Interviewer: The site on the bacterial toxin MazF sets exposed hydrophobic side chains among glutamates and open stretches of backbone, so a nanobody has to cover greasy surface while still satisfying polar groups. Numbering runs sequentially along each chain, with no antibody scheme.

The target: MNPKLGEVWLADLGIAAKTRPIVIVSRDDPDPPRALVIYVPLTTQNRGSLYEVALPRLQFLERDSTANVQGIASIPTVRIERKLGKLPEEVMLEIKQAIKFALDLQDGAE

The starting nanobody: QWQLVESGGGLVQAGGSLRLSCTASGFTSPNYIMAWYRQTAGNEREWVAFINIYGYPTYAKSVKGRFTISRDNAKNTVYLQMNSLKPEDTAVYYCATKDIREPGGEYFKYWGQGTPVTVSS

Structure prediction before any mutation:
Amino acid sequence: MNPKLGEVWLADLGIAAKTRPIVIVSRDDPDPPRALVIYVPLTTQNRGSLYEVALPRLQFLERDSTANVQGIASIPTVRIERKLGKLPEEVMLEIKQAIKFALDLQDGAE
Amino acid sequence: QWQLVESGGGLVQAGGSLRLSCTASGFTSPNYIMAWYRQTAGNEREWVAFINIYGYPTYAKSVKGRFTISRDNAKNTVYLQMNSLKPEDTAVYYCATKDIREPGGEYFKYWGQGTPVTVSS
Repeated sequence: MNPKLGEVWLADLGIAAKTRPIVIVSRDDPDPPRALVIYVPLTTQNRGSLYEVALPRLQFLERDSTANVQGIASIPTVRIERKLGKLPEEVMLEIKQAIKFALDLQDGAE
Repeated sequence: QWQLVESGGGLVQAGGSLRLSCTASGFTSPNYIMAWYRQTAGNEREWVAFINIYGYPTYAKSVKGRFTISRDNAKNTVYLQMNSLKPEDTAVYYCATKDIREPGGEYFKYWGQGTPVTVSS
């Protein structure tokens, strides 16, 4: 299993937790050094912050959702269970900009 | 009474430049993303560039290095400076906006009427 950048998956984020939708934000790598991916969780709650990206209506999600970039983390690949779909390119570009903001990564190049 | 108005389109020779403007009315907050799309006859709209609320730009590969998006929040205006224009850039250019707090629906909810750009060879 090799989850790819921009894909939305259900993942087991805890010991007794239910599976939750996440978006993969780590680069595509066919031979990663560890069996980990980097993800941003999806939530139905939007607080209007710059750490959040409101998603468009997606047919593979039951409720309208927001990517919570503040929750960026890594997870073992074995905890990633079922692919739901893939985000549109423009949505992923907004998520990448929100990650830059959250991690204080300013880029002088355009 | 909320609307987007594009301007600055026209006819230009290849290698030339144009500057497009998009003014939003009815927005009182800078909590929106502005974007440029373009469309040729018979094809779907193609995104060109967008700029987040902090002014961080992102560009499509086909225009990176030639186009520059910028925003003036005091005027609720977004600009697209198009340099080194090619005949392939001929299209109707649309601006669009999204409130960062509104999930669901279309990704960009509000669109302008479009401004045509023709690049002759």

How do they meet?

Designer: The structures here are modelled, so every effect on binding is a prediction and not a measurement. The binder's CDR2 lies against target Leu50 and a helix bearing Leu93, Glu94, Gln97 and Phe101. Its CDR3 follows the target backbone from Ala54 to Arg57 and also reaches that helix. Each mutant is compared with the parent, meaning the best design so far.

Interviewer: What happens with I33Y and P103L together?

Designer: Predicted binding is reduced. In the parent, CDR1 Ile33 rests against target Glu94, and CDR3 Pro103 against target Ala54. The mutant has no reliable placement, so its contacts are unknown. Larger side chains may crowd the interface, or the loop may miss proline's stiffness, but neither substitution can be blamed separately.

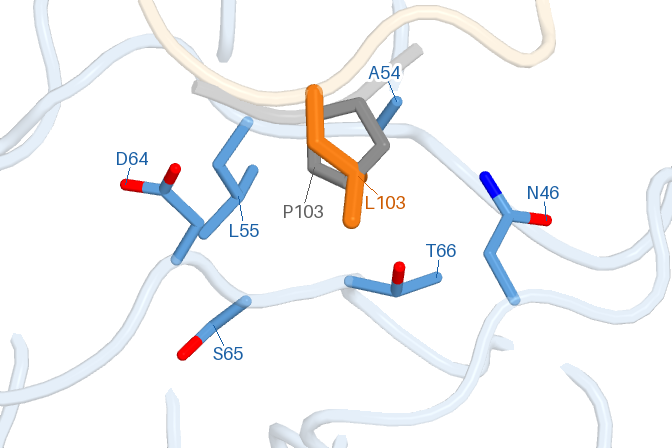
P103L near target Ala54, Asp64 and Ser65, with the old side chain in gray, the new one in orange and target residues in blue. Throughout, dashed lines are the polar contacts of just the one model drawn; a bond that most other predictions lack is treated as absent in the text.

Interviewer: And R101S with Y107P, both in CDR3?

Designer: This is a poorer predicted binder. The parent's Arg101 touches target Gly48, while its Tyr107 covers target Pro56, Glu90 and Val91 and hydrogen-bonds to Glu94. The mutant's pose is uncertain. Proline offers neither a broad aromatic face nor a hydroxyl, a plausible cost, though the serine may contribute.

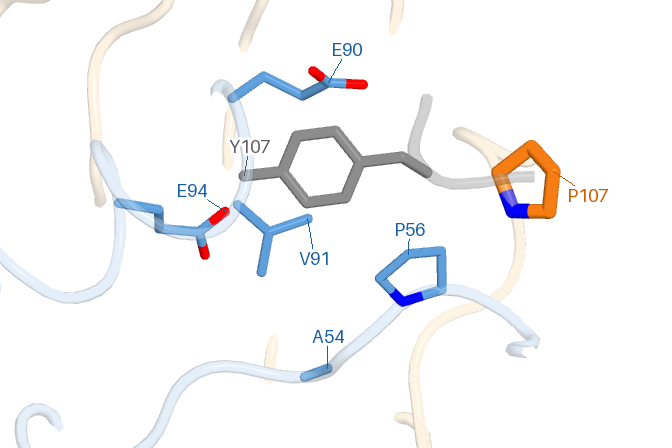
Y107P beside target Pro56, Glu90, Val91 and Glu94.

Interviewer: Suppose R101S is paired with F50L.

Designer: The modelled interaction gets weaker. Phe50, in CDR2, normally lies across Leu93, Glu94 and Gln97 of the target helix, and leucine may fill that space less well. There is no trustworthy pose to check this against, and the binder also loses the arginine that meets target Gly48.

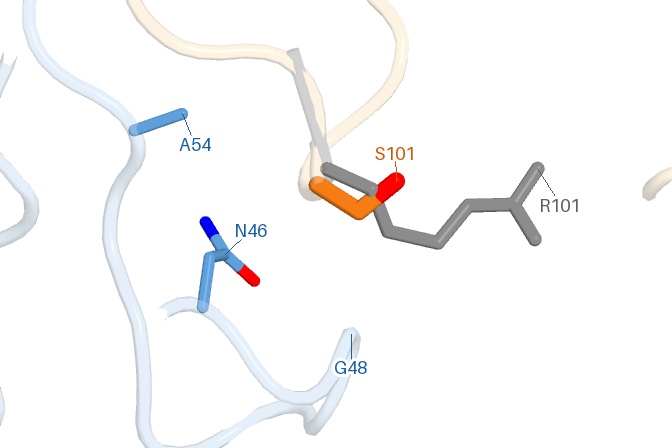
R101S with target Asn46, Gly48 and Ala54.

Interviewer: What does Y107L do alone?

Designer: It reduces predicted binding, which shows that the tyrosine itself matters. The new contacts are unresolved, but leucine cannot hydrogen-bond to target Glu94 and has no flat ring to lay over Pro56 and Val91. Being hydrophobic seems insufficient here.

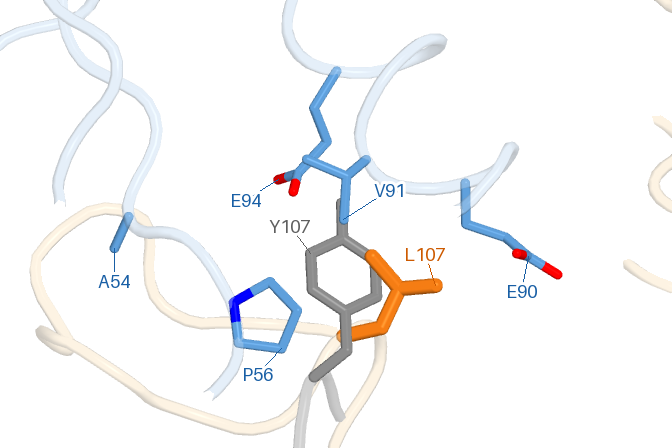
Y107L among target Pro56, Glu90, Val91 and Glu94.

Interviewer: How about K98D, in CDR3?

Designer: The mutant is a poorer predicted binder. Binder Lys98 forms a salt bridge with target Glu94, and it both touches target Ala54 and hydrogen-bonds to its backbone. Aspartate is shorter and would bring negative charge toward the glutamate. Lost pairing and repulsion are reasonable inferences, although no dependable pose emerges.

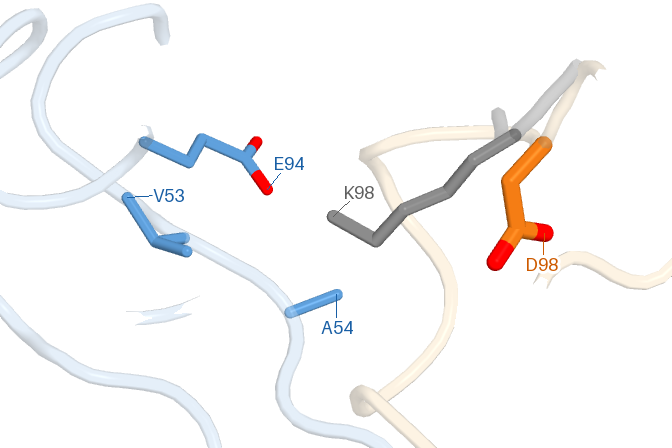
K98D overlaid on the parent's pose, with target Val53, Ala54 and Glu94.

Interviewer: And G104D, further along that loop?

Designer: Predicted binding is reduced. Binder Gly104 makes a main-chain hydrogen bond with the backbone of target Leu55. Such close pairing may need glycine's small size or its unusual backbone angles, but where the aspartate would sit is unclear.

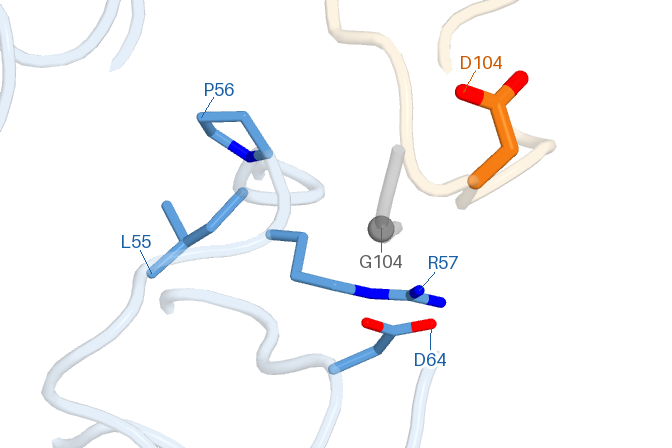
G104D near target Leu55, Pro56, Arg57 and Asp64.

Interviewer: What comes of Y54V, in CDR2?

Designer: Predicted binding is improved, and this mutant becomes the parent. The tyrosine contacts target Leu50 and Phe101, whereas valine keeps only Leu50. Binder Ile33 also loses its contact with target Glu94. A compact hydrophobic group may suit this greasy patch, but the contacts alone do not explain the gain.

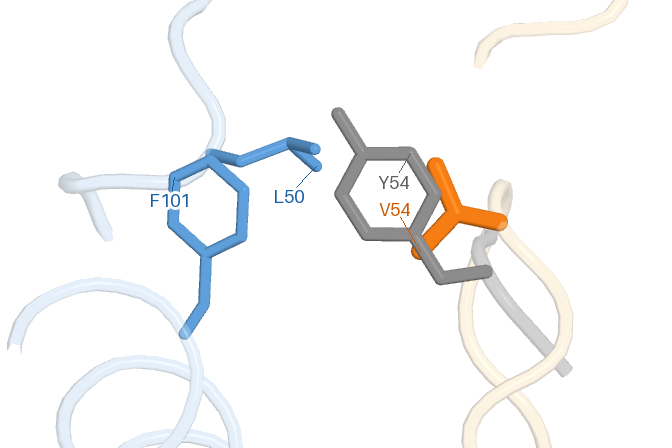
Y54V beside target Leu50 and Phe101.

Interviewer: With Val54 in place, what about K98Y and Y107F?

Designer: The modelled interaction gets much weaker. Tyrosine at binder position 98 cannot form the salt bridge with target Glu94. Phenylalanine lacks the hydroxyl of Tyr107, a residue that in this parent hydrogen-bonds to target Glu94 and the Glu90 backbone. The mutant cannot be placed reliably, but stripping Glu94 of both partners is a likely cause.

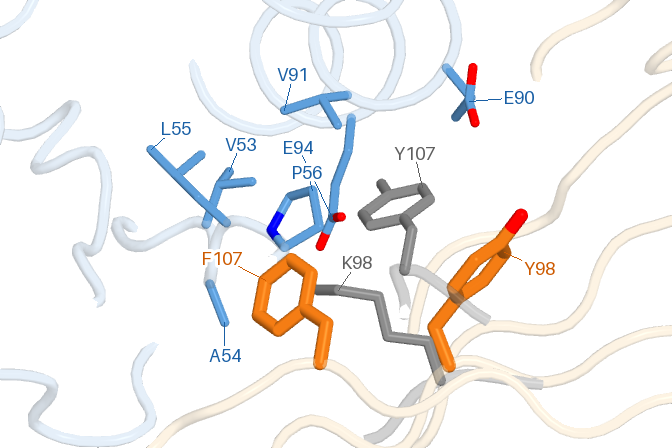
K98Y and Y107F overlaid on the parent's pose, with target Ala54, Pro56, Glu90 and Glu94.

Interviewer: How does P103E fare?

Designer: It gives a far poorer predicted binder. The parent's Pro103 nestles against target Ala54 and Asp64. Glutamate would loosen the loop and put an acid near that aspartate. Either could hurt, and the mutant's geometry is too uncertain to distinguish them.

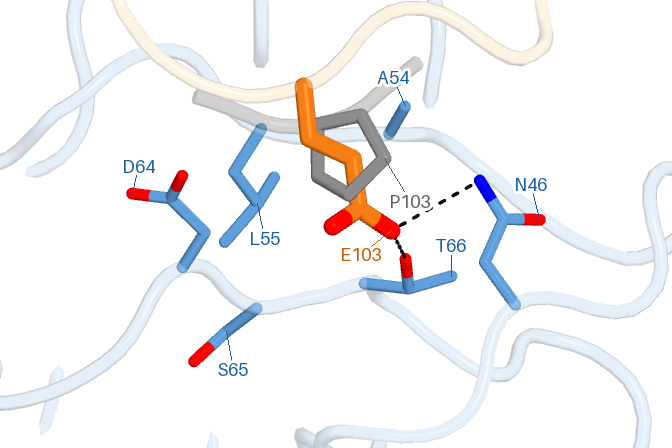
P103E with target Ala54, Asp64, Ser65 and Thr66.

Interviewer: And P57Y combined with K98Y?

Designer: Predicted binding is greatly reduced, with no clear docking arrangement. Pro57, in CDR2, only grazes target Gln97 and Asp107, while binder Lys98 links target Ala54 and Glu94. Losing the lysine is the more obvious suspect, though a bulky ring at binder position 57 could carry its own cost.

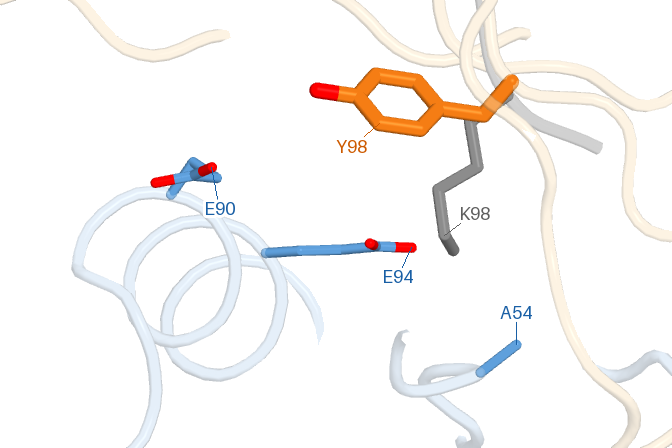
K98Y overlaid on the parent's pose, near target Ala54, Glu90 and Glu94.

Interviewer: What about K98M with E102F?

Designer: Here the modelled interaction is much weaker. Binder Glu102 makes only glancing contact with target Ala54. Methionine approximates lysine's shape but lacks the charged tip that engages target Glu94 and the Ala54 backbone. That suggests length alone is insufficient, although the new contacts are unknown and the phenylalanine may share responsibility.

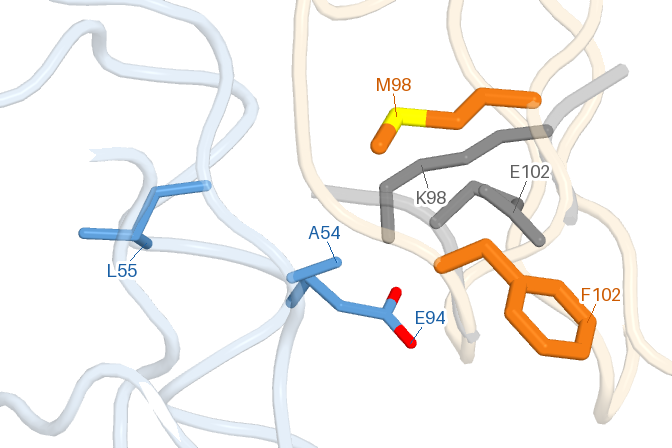
K98M and E102F with target Ala54, Leu55 and Glu94.

Interviewer: What is the effect of F50Y?

Designer: It sharply reduces predicted binding. In this parent, Phe50 presses against target Glu94 and Gln97. Tyrosine adds just a hydroxyl, yet the mutant has no convincing pose. The ring probably occupies a snug space where an extra polar group finds no room or no suitable partner.

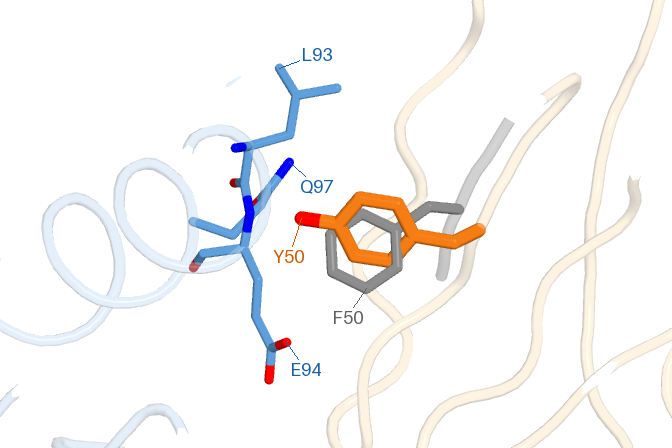
F50Y beside target Leu93, Glu94 and Gln97.

Interviewer: And N31P together with P57T?

Designer: This is a better predicted binder, and both substitutions are carried forward. Position 31, in CDR1, has no persistent target contact with either side chain, and Thr57 skims target Gln97 and Asp107 much as proline does.

The differences appear elsewhere. Binder Tyr32 gains contact with target Leu50, binder Ile33 returns to Glu94, and binder Phe50 trades Gln97 for Glu90. Meanwhile, binder Val54 leaves target Leu50, and Lys98 stops resting against target Ala54. Moving a proline from one loop to another may reshape both, but the credit cannot be divided.

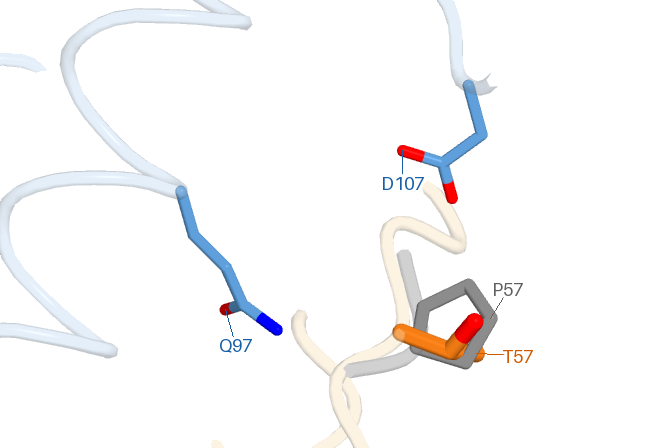
P57T near target Gln97 and Asp107.

Interviewer: What does Y32L do in CDR1?

Designer: The modelled interaction gets stronger, so Leu32 joins the parent. Like the tyrosine, it sits against target Leu50, and binder Val54 now reaches both Leu50 and Phe101 on the target. The smaller aliphatic side chain may let the two loops settle together around this hydrophobic patch.

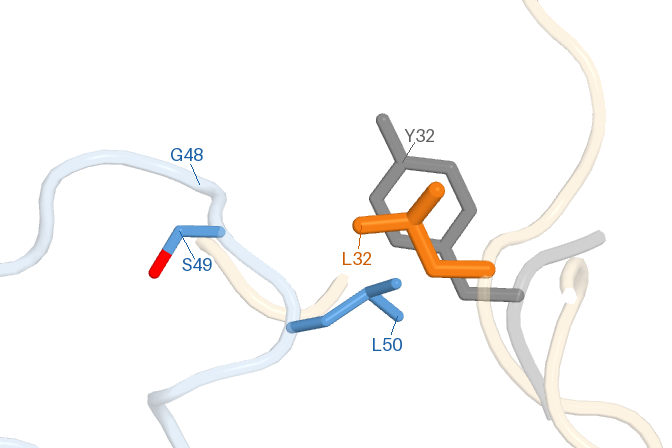
Y32L with target Gly48, Ser49 and Leu50.

Interviewer: On that background, how do F50Y and Y107L behave together?

Designer: They make a much poorer predicted binder, whose placement is uncertain. The parent's Phe50 covers target Glu90, Leu93 and Glu94, and its Tyr107 still lies over Pro56, Glu90 and Val91 while bonding to Glu94. Each substitution is unfavorable alone in an earlier parent, so both probably disturb the fit against the helix.

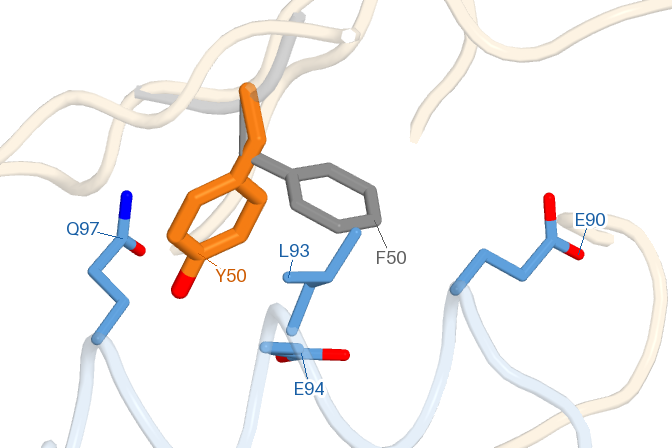
F50Y overlaid on the parent's pose, with target Glu90, Leu93, Glu94 and Gln97.

Interviewer: And P103G?

Designer: Predicted binding is greatly reduced. Binder Pro103 fits against target Ala54, Asp64 and Ser65, whereas glycine merely brushes Ala54, Leu55 and Asp64. Since neutral glycine and acidic glutamate both do badly, charge cannot be the whole explanation. Proline likely supplies both a compact contact surface and a fixed bend.

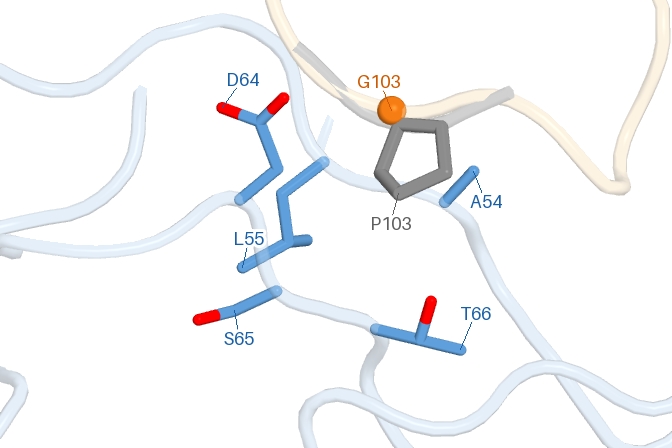
P103G among target Ala54, Leu55, Asp64 and Ser65.

Interviewer: What happens with I100N and E102M, in CDR3?

Designer: Predicted binding is improved, and both are kept. Binder Ile100 leans on target Gly48 and Ser49, with its backbone hydrogen-bonded to Asn46. Asn100 keeps that bond and adds hydrogen bonds to the target backbone at Ser49, Glu52 and Ala54. Met102, like the glutamate it replaces, hardly meets target Ala54. An amide satisfying exposed backbone is an appealing explanation, but neither substitution is tested alone.

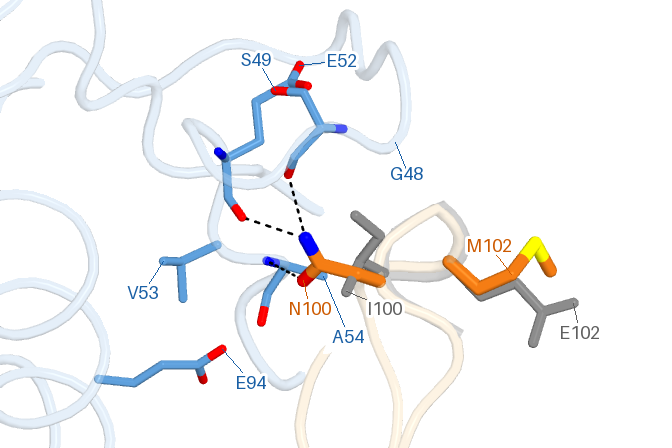
I100N and E102M with target Gly48, Ser49, Glu52 and Ala54.

Interviewer: Which design comes out best overall?

Designer: The one carrying N31P, Y32L, Y54V, P57T, I100N and E102M. It is a far better predicted binder than the starting nanobody, and its interface is modelled with confidence.

Its sequence: QWQLVESGGGLVQAGGSLRLSCTASGFTSPPLIMAWYRQTAGNEREWVAFINIVGYTTYAKSVKGRFTISRDNAKNTVYLQMNSLKPEDTAVYYCATKDNRMPGGEYFKYWGQGTPVTVSS

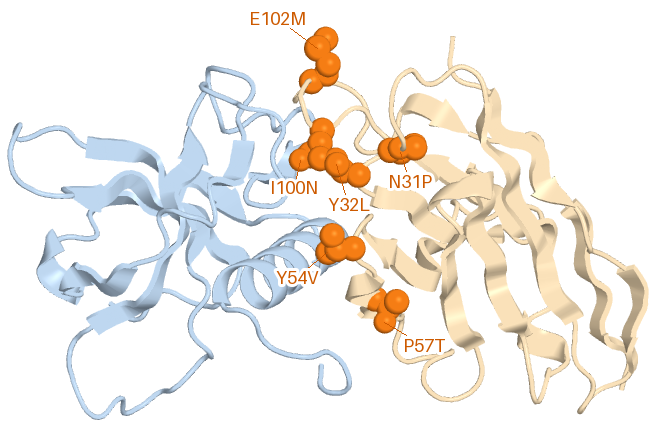
The whole final complex, with the target in pale blue, the binder in pale orange and side chains that differ from the start as orange spheres.

Interviewer: So what does this target want from a binder?

Designer: The predictions favor polar partners for target Glu94, namely a positively charged Lys98 and an aromatic, hydrogen-bonding Tyr107. They also favor the plain ring of binder Phe50 against the same helix. In the final model, binder Tyr37, Trp47, Tyr56 and Thr58 contact that helix too, though no mutant tests them.

In CDR3, they favor rigid Pro103 followed by glycines that pair with the target backbone, and an amide at position 100, at least alongside Met102. Around target Leu50 and Phe101, the binder's compact aliphatic Leu32 and Val54 do better than tyrosines.

The changes to avoid in the binder, on these predictions, are an acid at 98, 103 or 104, a hydroxyl on the ring at 50, glycine at 103 and leucine at 107. Uncharged replacements for Lys98 also look unfavorable, though they appear only alongside other substitutions.